The target is a polyketide cyclase from Mycobacteriaceae.

Target sequence: MSNKLRSVEGSSPCSAPAETVWAVWTDPSAWPGEVIEMGSVNGDFAVGSRVGVKVKGGVKTYSTLTRVERPSIWTSVTKFPGLTLTYEHTIEPHEAGTLLTERVIMGGAFAGVAHLALRRNLRETFTAVTGYIGQLAESRLPR

Starting antibody Fv, numbered sequentially along each chain: VH: QVQLQQPGSELVRPGASVKLSCKASGYDLTNKLVHWVKQRPGQGLEWIGNIYSPLNNANYNEKFKRKATLTVDTSSNTAYMELSSLTSEDSAVYFCTVGALEYWGQGTSVTVSS VL: DVVMTQTPLSLPVSLGDQASISCRSSQSLLTSNGVSYLHWYLQKPGQSPKLLIYKVSDRASGVPDRFSGSGSGTDFTLKISRVEAEDLGVYFCSQHKGKYVTFGGGTKLEIK

The predicted pose of the binder on its target:
Amino acid sequence: MSNKLRSVEGSSPCSAPAETVWAVWTDPSAWPGEVIEMGSVNGDFAVGSRVGVKVKGGVKTYSTLTRVERPSIWTSVTKFPGLTLTYEHTIEPHEAGTLLTERVIMGGAFAGVAHLALRRNLRETFTAVTGYIGQLAESRLPR
Amino acid sequence: QVQLQQPGSELVRPGASVKLSCKASGYDLTNKLVHWVKQRPGQGLEWIGNIYSPLNNANYNEKFKRKATLTVDTSSNTAYMELSSLTSEDSAVYFCTVGALEYWGQGTSVTVSS
Amino acid sequence: DVVMTQTPLSLPVSLGDQASISCRSSQSLLTSNGVSYLHWYLQKPGQSPKLLIYKVSDRASGVPDRFSGSGSGTDFTLKISRVEAEDLGVYFCSQHKGKYVTFGGGTKLEIK
């Protein structure tokens, strides 16, 4: 396998402030609705905790929090034999207010195959999920 | 200055459909939520749903899932709500609103009569 | 869904009186950041609703300081310290915590 980094991302802007986006995105119990079927965390939303998510039409996935830096970034990792998936969730300033990005970085022997097989679906999913989380945040405050 | 322009009234027959428009000026609907709210005469406000362009991502109050269809045309900066299978229960004023319900249109009065 | 209950349904006052309107939610509106997403609107006859108070207690731009909001969790109150003629109309609370917005049934503020 080549030593090339493989990643996929999707982004959506919203008008909510970063702290409001953060509050929604780090509270999995608020996620269920039209796009996300299930969200969970075992304990505090902190490094070492396990986050579960099921996007409608997808499978349940679990990942372990590795970085939680309010209000700008949280990351998590899922490991399989030969494949490591590192998820990055970033909140950045944007002209419309705030830009939400979800990105996965694929490593390991199967990263190239996983990237080819999943990139379109993940790009579409991350764009839909970031849009949905942004909608939840926007609906909380007049601005 | 944010303005949401809605037609003043629509007269429709039972069983028909109507498509209500909400044209924004001073506010770009691209990447914004547009909400719709129903108010029957002498009654309170009911949230119908919202839509987020460009994802065409709509959330509906369960009561309205089979009644309303929300769309946004970003090229004309206009949001739409289509109401189907109209009955007298659908006679009401319908508002569009943006900015987490800070800016409101003046409402369209829909009258369903035979 | 979160049910919002307003009391009273009608509140007759004399000009210059204090007025107090209650809004109660079927579930806590408190979120992990300590904020309750509860807002108040005034709708005058023939007009669309106008935002008065957001986040329980923050006044919207241009709203006089005789309007104040308070509460947390499930119980919220809008107070008007001295009612003026321009304050008459129907007041609504709304909750914005979840993916849906829900409104209270409204309180008509009217002259005795």

All structures and binding outcomes here are computed predictions, not measurements.

Problem: In round 1, light Tyr37 in CDR-L1 packs against target Arg140 and Leu141. Does mutating Tyr37 to Gly strengthen the binder's predicted hold on the target?

Solution: No, predicted binding gets weaker, so the starting design remains the parent, the best design so far. The model cannot place the variant reliably. Glycine has no side chain, so it probably leaves bare the surface the ring covered.

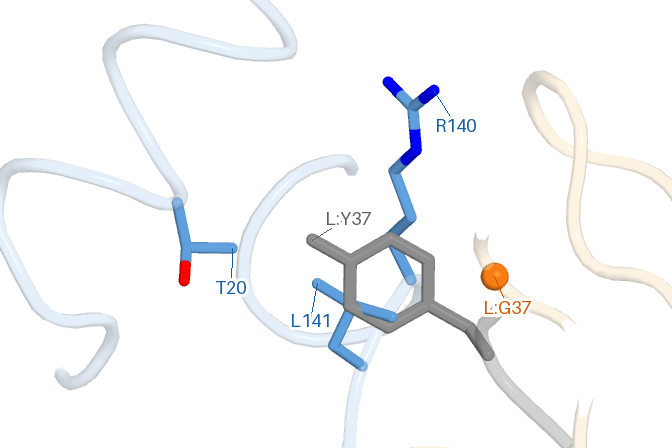
Light Tyr37 to Gly beside target Arg140 and Leu141, with the old side chain gray, the new residue orange and the target blue. Here and below, any dashes link polar atoms that lie close in one sampled model; the discussion ignores those that don't recur across predictions.

Problem: Light Ala60 in CDR-L2 has no lasting contact with the target. Up, down, or flat: predicted binding after Ala60 to Phe?

Solution: Up, and the variant becomes the parent. Light Phe60 packs against target Pro142, while light His39 stops doing so. Aromatic rings sit well against proline, and the larger side chain probably reaches surface that alanine cannot.

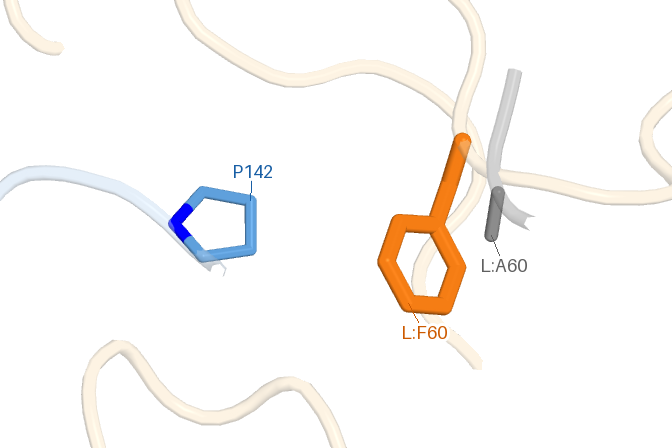
Light Ala60 to Phe with target Pro142.

Problem: Heavy Leu33 in CDR-H1 lies against target Gln135, Glu138 and Ser139, with a backbone hydrogen bond to Glu138. Light Tyr54, in the framework, rests on target Pro142. Is predicted binding worse or better with heavy Leu33 to Tyr and light Tyr54 to Met?

Solution: Much worse, most likely, and the parent stays. No trustworthy pose emerges. Tyrosine may crowd the target helix, and methionine offers the proline no ring, but either mutation could be responsible.

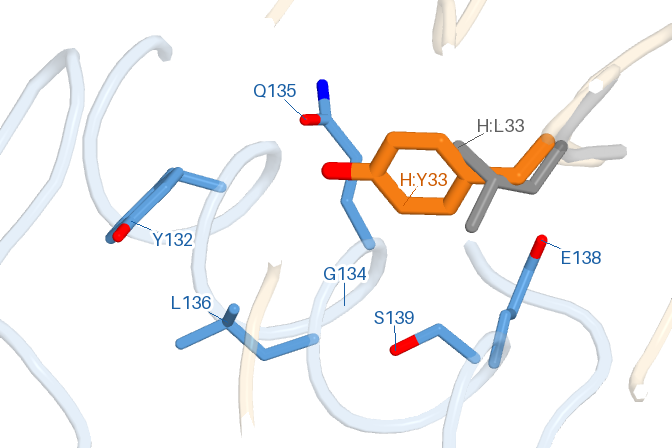
Heavy Leu33 to Tyr, laid onto the parent's pose, near target Gln135, Glu138 and Ser139.

Problem: Heavy Asn57 in CDR-H2 grazes target Ala128 and Gln135, and light Tyr54 rests on target Pro142. Light His96 in CDR-L3 hydrogen-bonds to the backbone of target Ser139 and packs against Arg140. Rank heavy Asn57 to Gln, light Tyr54 to Trp and light His96 to Gln together against the parent: which is predicted to bind more strongly?

Solution: The parent, by a wide margin, so it is kept. The variant's placement is uncertain. Tryptophan's bulk or the loss of histidine's hydrogen bond could matter, though the mutations cannot be judged separately.

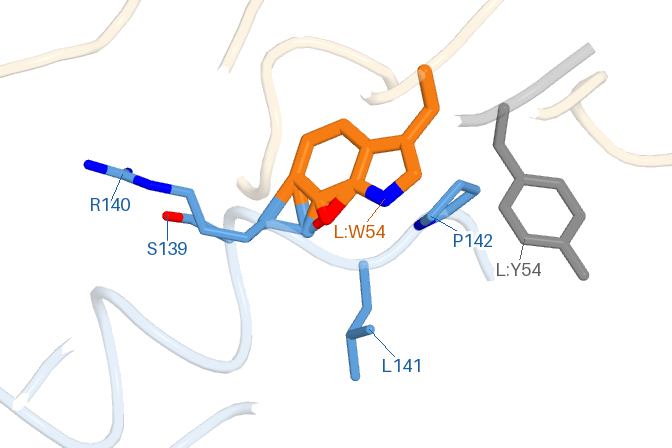
Light Tyr54 to Trp near target Ser139, Arg140, Leu141 and Pro142.

Problem: Light Asn33 in CDR-L1 packs against target Ala23. Rate Asn33 to Asp for its effect on predicted binding.

Solution: Beneficial, most likely, and it is carried forward. Aspartate keeps the contact while adding a negative charge, and heavy Leu55 leaves target Gly131. These contacts do not explain the gain.

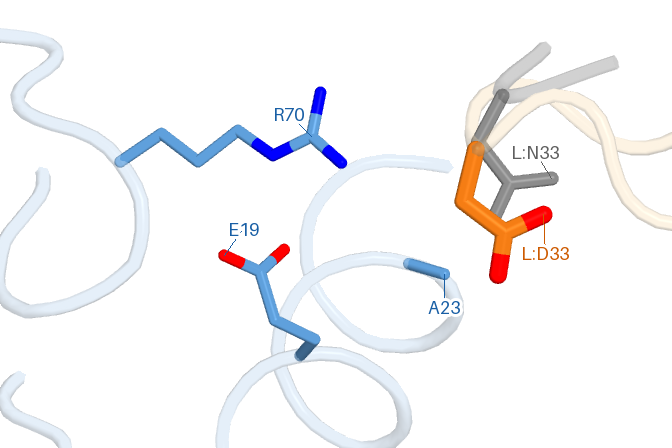
Light Asn33 to Asp with target Glu19, Ala23 and Arg70.

Problem: Heavy Leu33 now packs against target Gln135 and hydrogen-bonds to it through its backbone. Tell me whether Leu33 to Lys affects predicted binding.

Solution: It seems to: predicted binding weakens, and the mutation is dropped. The antibody docks differently, with heavy Lys33 forming a salt bridge to target Glu92 and a hydrogen bond to the backbone of Pro93. A long, charged side chain may fit poorly at the original site, and a salt bridge elsewhere apparently does not compensate.

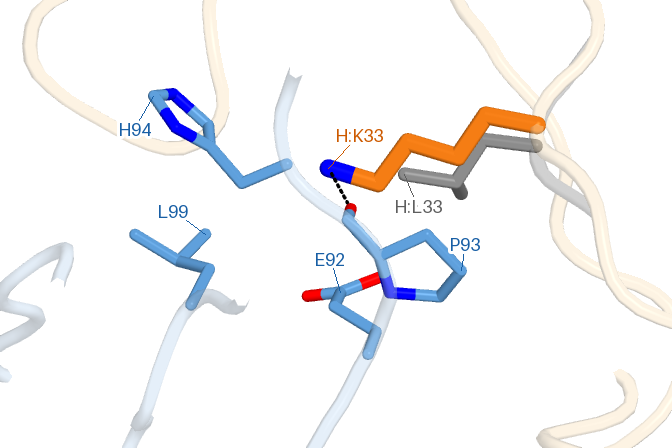
Heavy Leu33 to Lys, with the old binder laid onto the new pose, near target Glu92 and Pro93.

Problem: Heavy Ala100 in CDR-H3 nestles among target Ser139, Leu141 and Pro142. Does Ala100 to Val strengthen the predicted hold?

Solution: No, predicted binding gets far weaker, and the parent stands. The model finds no dependable pose. The space probably fits a methyl group but not a branched side chain.

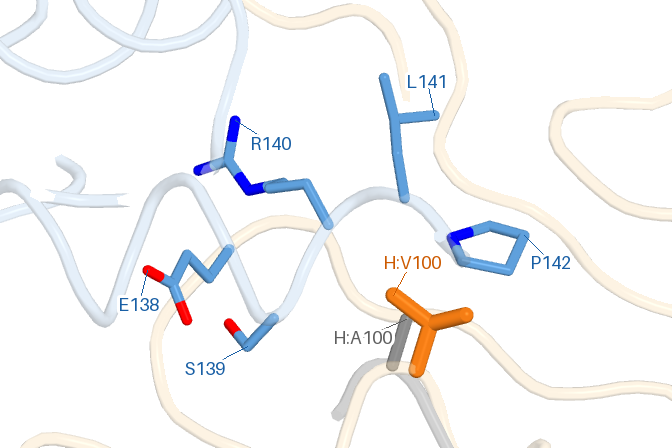
Heavy Ala100 to Val, laid onto the parent's pose, near target Ser139, Leu141 and Pro142.

Problem: Light Tyr37 covers target Arg140 and Leu141, and light Phe60 meets target Pro142. Up, down, or flat: predicted binding after light Tyr37 to Asp and light Phe60 to Tyr?

Solution: Sharply down, so neither is kept. The pose shifts, light Asp37 makes no stable contact, and light His39 loses its hydrogen bond to the backbone of target Arg140. Light Tyr60 still meets the proline, so the missing ring at light 37 is the likelier cause, as in round 1.

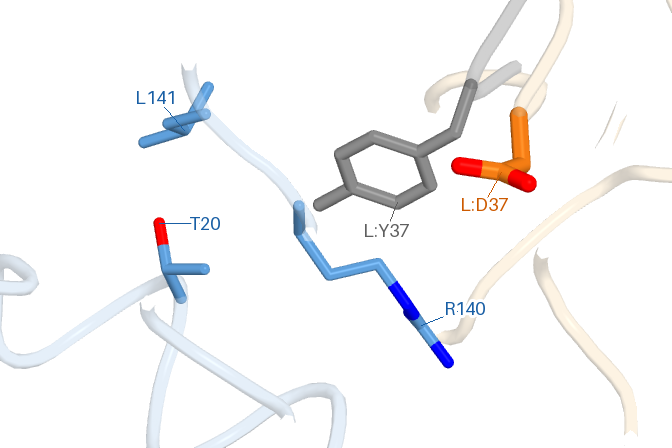
Light Tyr37 to Asp beside target Arg140 and Leu141.

Problem: Heavy Glu102 in CDR-H3 packs against target Pro142 and hydrogen-bonds to the backbone of Arg143. Does predicted binding get worse or better with Glu102 to Asp?

Solution: Most likely neither, and the parent is retained. The shorter acid keeps the packing but loses the hydrogen bond, which suggests that this bond contributes little.

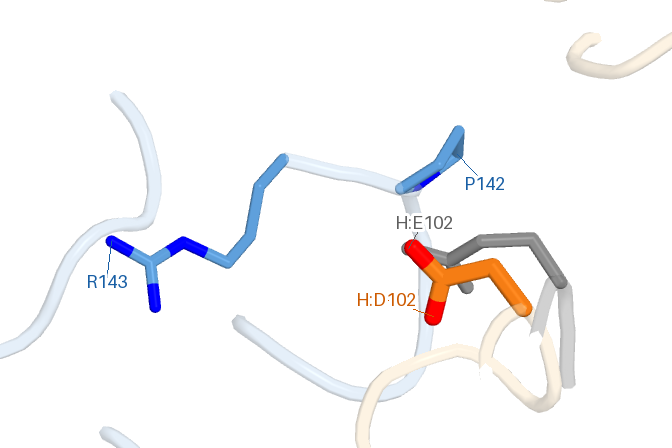
Heavy Glu102 to Asp with target Pro142 and Arg143.

Problem: Heavy Gly99 in CDR-H3 only brushes target Glu138 and Ser139. Rank Gly99 to Lys against the parent: which is predicted to bind more strongly?

Solution: The parent, by far, and it stays. The lysine lands near the positively charged target Arg143. Light Phe60 loses target Pro142, though light Lys99 gains Pro32. Repulsion and added bulk probably disturb the fit around the target's C-terminal tail.

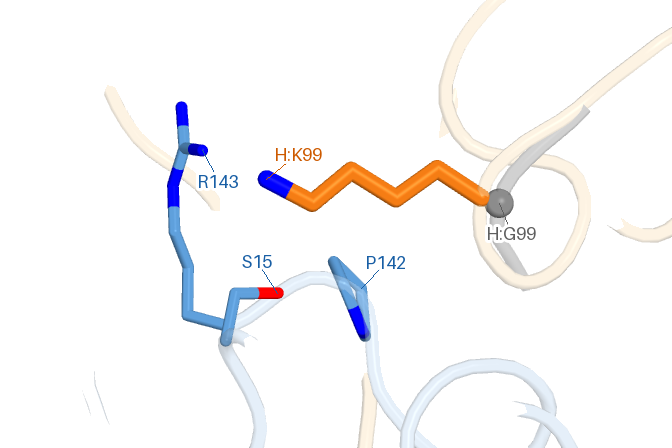
Heavy Gly99 to Lys near target Ser15, Pro142 and Arg143.

Problem: Heavy Thr30 in CDR-H1 has no regular target contact, light Thr31 in CDR-L1 skims target Arg140, and light Lys99 in CDR-L3 packs against target Gly33. Rate the combination of heavy Thr30 to Lys, light Thr31 to Ala and light Lys99 to Arg for predicted binding.

Solution: Beneficial, most likely, and all three enter the parent. Light Arg99 packs against target Pro32 instead, while the other two positions remain as peripheral as before. The contacts give no clear reason for the gain.

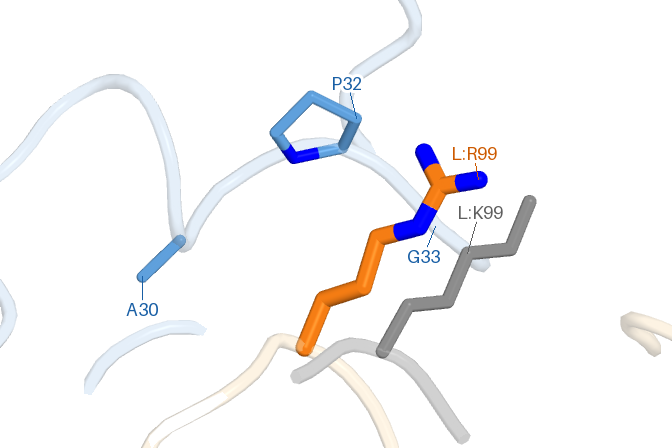
Light Lys99 to Arg with target Ala30, Pro32 and Gly33.

Problem: Heavy Ser53 in CDR-H2 has no persistent target contact, and light Arg99 lies on target Pro32. Tell me whether heavy Ser53 to Glu with light Arg99 to Gln affects predicted binding.

Solution: It seems to: predicted binding improves, and both are kept. Heavy Glu53 finds no steady partner, but light Gln99 packs against target Gly33, Glu34 and Tyr132 and hydrogen-bonds to the Glu34 backbone. Heavy Asn50 gains a hydrogen bond to target Gln135, and heavy Leu33 and Tyr52 gain packing on Glu138, while some other contacts lapse. A shorter, neutral amide may settle better between the target's loop and helix, though its effect is not isolated.

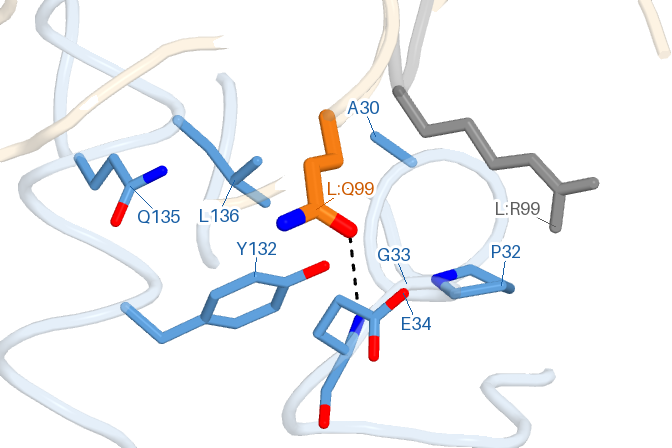
Light Arg99 to Gln among target Pro32, Gly33, Glu34 and Tyr132.

Problem: Heavy Leu33 packs against target Gln135, Glu138 and Ser139, and light Tyr54 against target Pro142. Do heavy Leu33 to Ile and light Tyr54 to Arg strengthen the predicted hold?

Solution: No, predicted binding gets much weaker, and both are discarded. Isoleucine keeps leucine's partners, but arginine hardly reaches the proline. Amid other rearrangements, heavy Ala100 loses target Leu141 and Pro142, and heavy Lys65 approaches the like-charged target Lys56. Looser packing on the tail points to the arginine, without clearing the isoleucine.

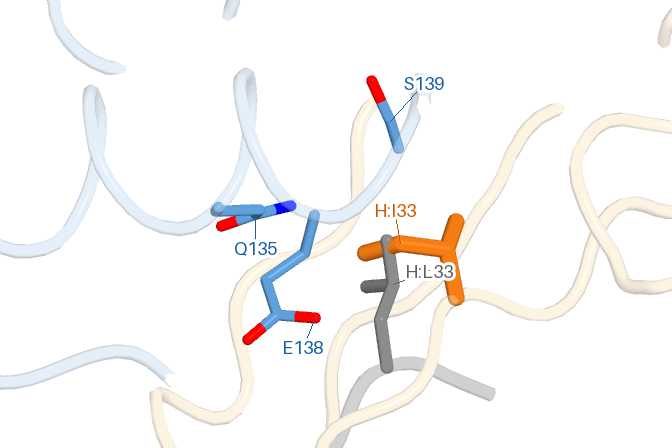
Heavy Leu33 to Ile against target Gln135, Glu138 and Ser139.

Problem: Light Gly98 in CDR-L3 makes glancing contact with target Ala30 and Leu136. Up, down, or flat: predicted binding after Gly98 to Ala?

Solution: Down, so the parent is unchanged. The alanine makes no lasting contact, heavy Asn50 and light Ser32 lose hydrogen bonds to the target, and heavy Lys32 nears the like-charged target Arg143. The loop may need glycine's small size or backbone freedom.

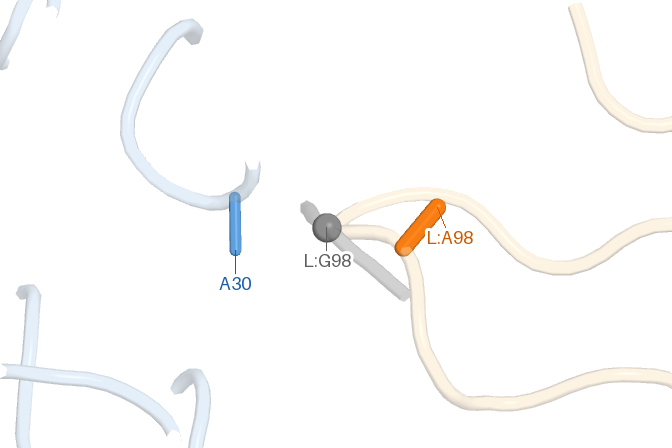
Light Gly98 to Ala near target Ala30.

Problem: Light Tyr37 covers target Arg140 and Leu141, light Tyr54 rests on target Pro142, and light Gly98 brushes target Ala30 and Leu136. Is predicted binding worse or better with light Tyr37 to Phe, Tyr54 to Thr and Gly98 to Tyr?

Solution: Far worse, most likely, and none is kept. Light Phe37 and Thr54 retain their partners, and light Tyr98 packs against target Ala30. The hydrogen bonds lost in round 14 disappear again, which suggests that replacing the glycine is part of the cause.

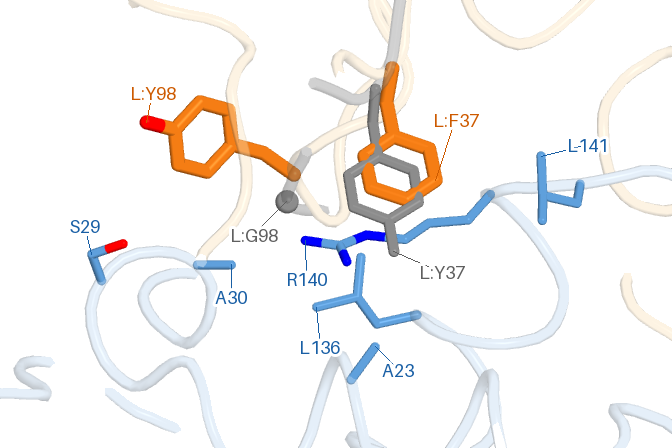
Light Tyr37 to Phe and light Gly98 to Tyr with target Ala30, Leu136, Arg140 and Leu141.

Problem: In CDR-H2, heavy Leu55 packs against target Gly131 and heavy Asn59 against target Glu34. Rank heavy Leu55 to Gln with heavy Asn59 to Ser against the parent: which is predicted to bind more strongly?

Solution: The variant appears stronger and becomes the parent. Heavy Gln55 hydrogen-bonds to target Ser12, while heavy Ser59 and the heavy Asn57 backbone bond to target Gln135, which heavy Leu33 no longer packs against. Heavy Asn31 gains target Pro13, and heavy Tyr52 gains Gly134. Polar side chains seem to suit this polar patch, though neither mutation can be credited alone.

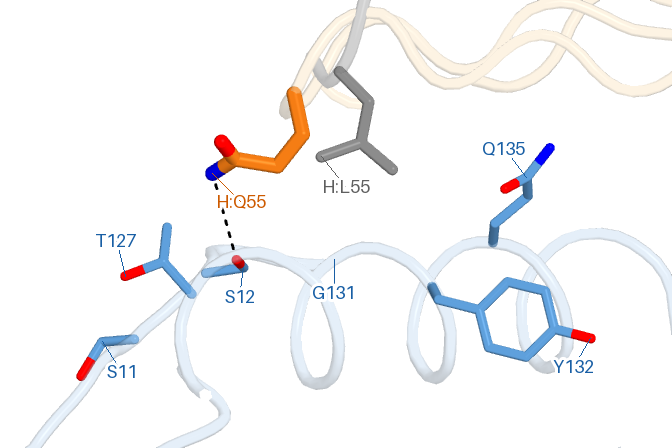
Heavy Leu55 to Gln near target Ser12, Gly131 and Gln135.

Problem: Heavy Asn31 in CDR-H1 packs against target Pro13 and Ala96, with a backbone hydrogen bond to Ser15. Rate Asn31 to Gly for predicted binding.

Solution: Harmful, most likely, and the parent stays. Glycine only grazes target Ser15 and Glu138, and heavy Asn50 and Asn57 lose their bonds to target Gln135, despite some new contacts elsewhere. The asparagine probably steadies this edge of the interface.

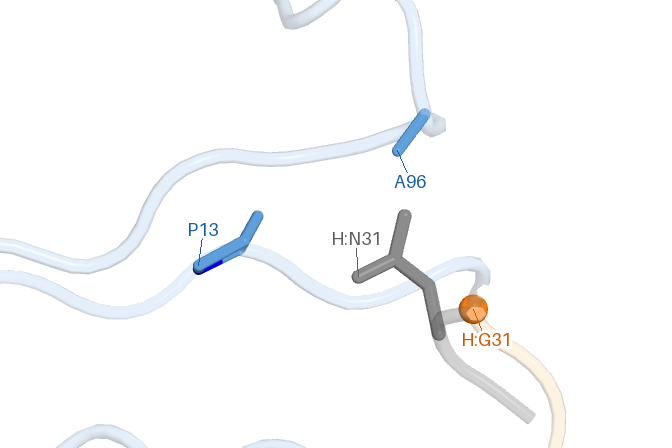
Heavy Asn31 to Gly with target Pro13 and Ala96.

The best design comes from round 16. It has a confidently modelled interface and is predicted to bind far better than the start. It carries heavy Lys30, Glu53, Gln55 and Ser59, and light Ala31, Asp33, Phe60 and Gln99.

Final sequence: VH: QVQLQQPGSELVRPGASVKLSCKASGYDLKNKLVHWVKQRPGQGLEWIGNIYEPQNNASYNEKFKRKATLTVDTSSNTAYMELSSLTSEDSAVYFCTVGALEYWGQGTSVTVSS VL: DVVMTQTPLSLPVSLGDQASISCRSSQSLLASDGVSYLHWYLQKPGQSPKLLIYKVSDRFSGVPDRFSGSGSGTDFTLKISRVEAEDLGVYFCSQHKGQYVTFGGGTKLEIK

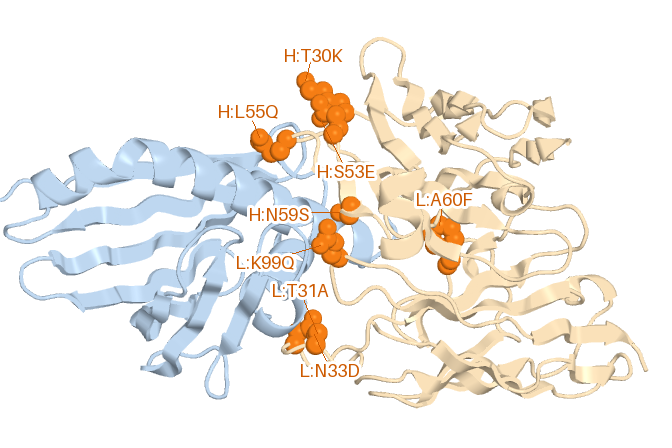
The final complex, with the target pale blue, the binder pale orange and side chains that differ from the start as orange spheres.

The predictions favor a close grip on the target's C-terminal helix and tail. They favor aromatic rings at light 37 over target Arg140 and Leu141, and at light 54 and 60 against target Pro142. Every variant replacing light Tyr54 fares far worse, although always alongside other mutations. Light His39 and His96 supply hydrogen bonds to the target backbone, and heavy 102 accepts either acid.

Along the helix, the predictions favor leucine at heavy 33, tyrosine at heavy 52 and neutral polar side chains at heavy 50 and 59 around target Gln135. At the edges they favor heavy Asn31 on target Pro13, heavy Gln55 toward target Ser12, and light Gln99 beside target Glu34 and Tyr132. They disfavor enlarging heavy Gly99, heavy Ala100 or light Gly98, removing the ring at light 37, and bringing positive charge near target Arg143.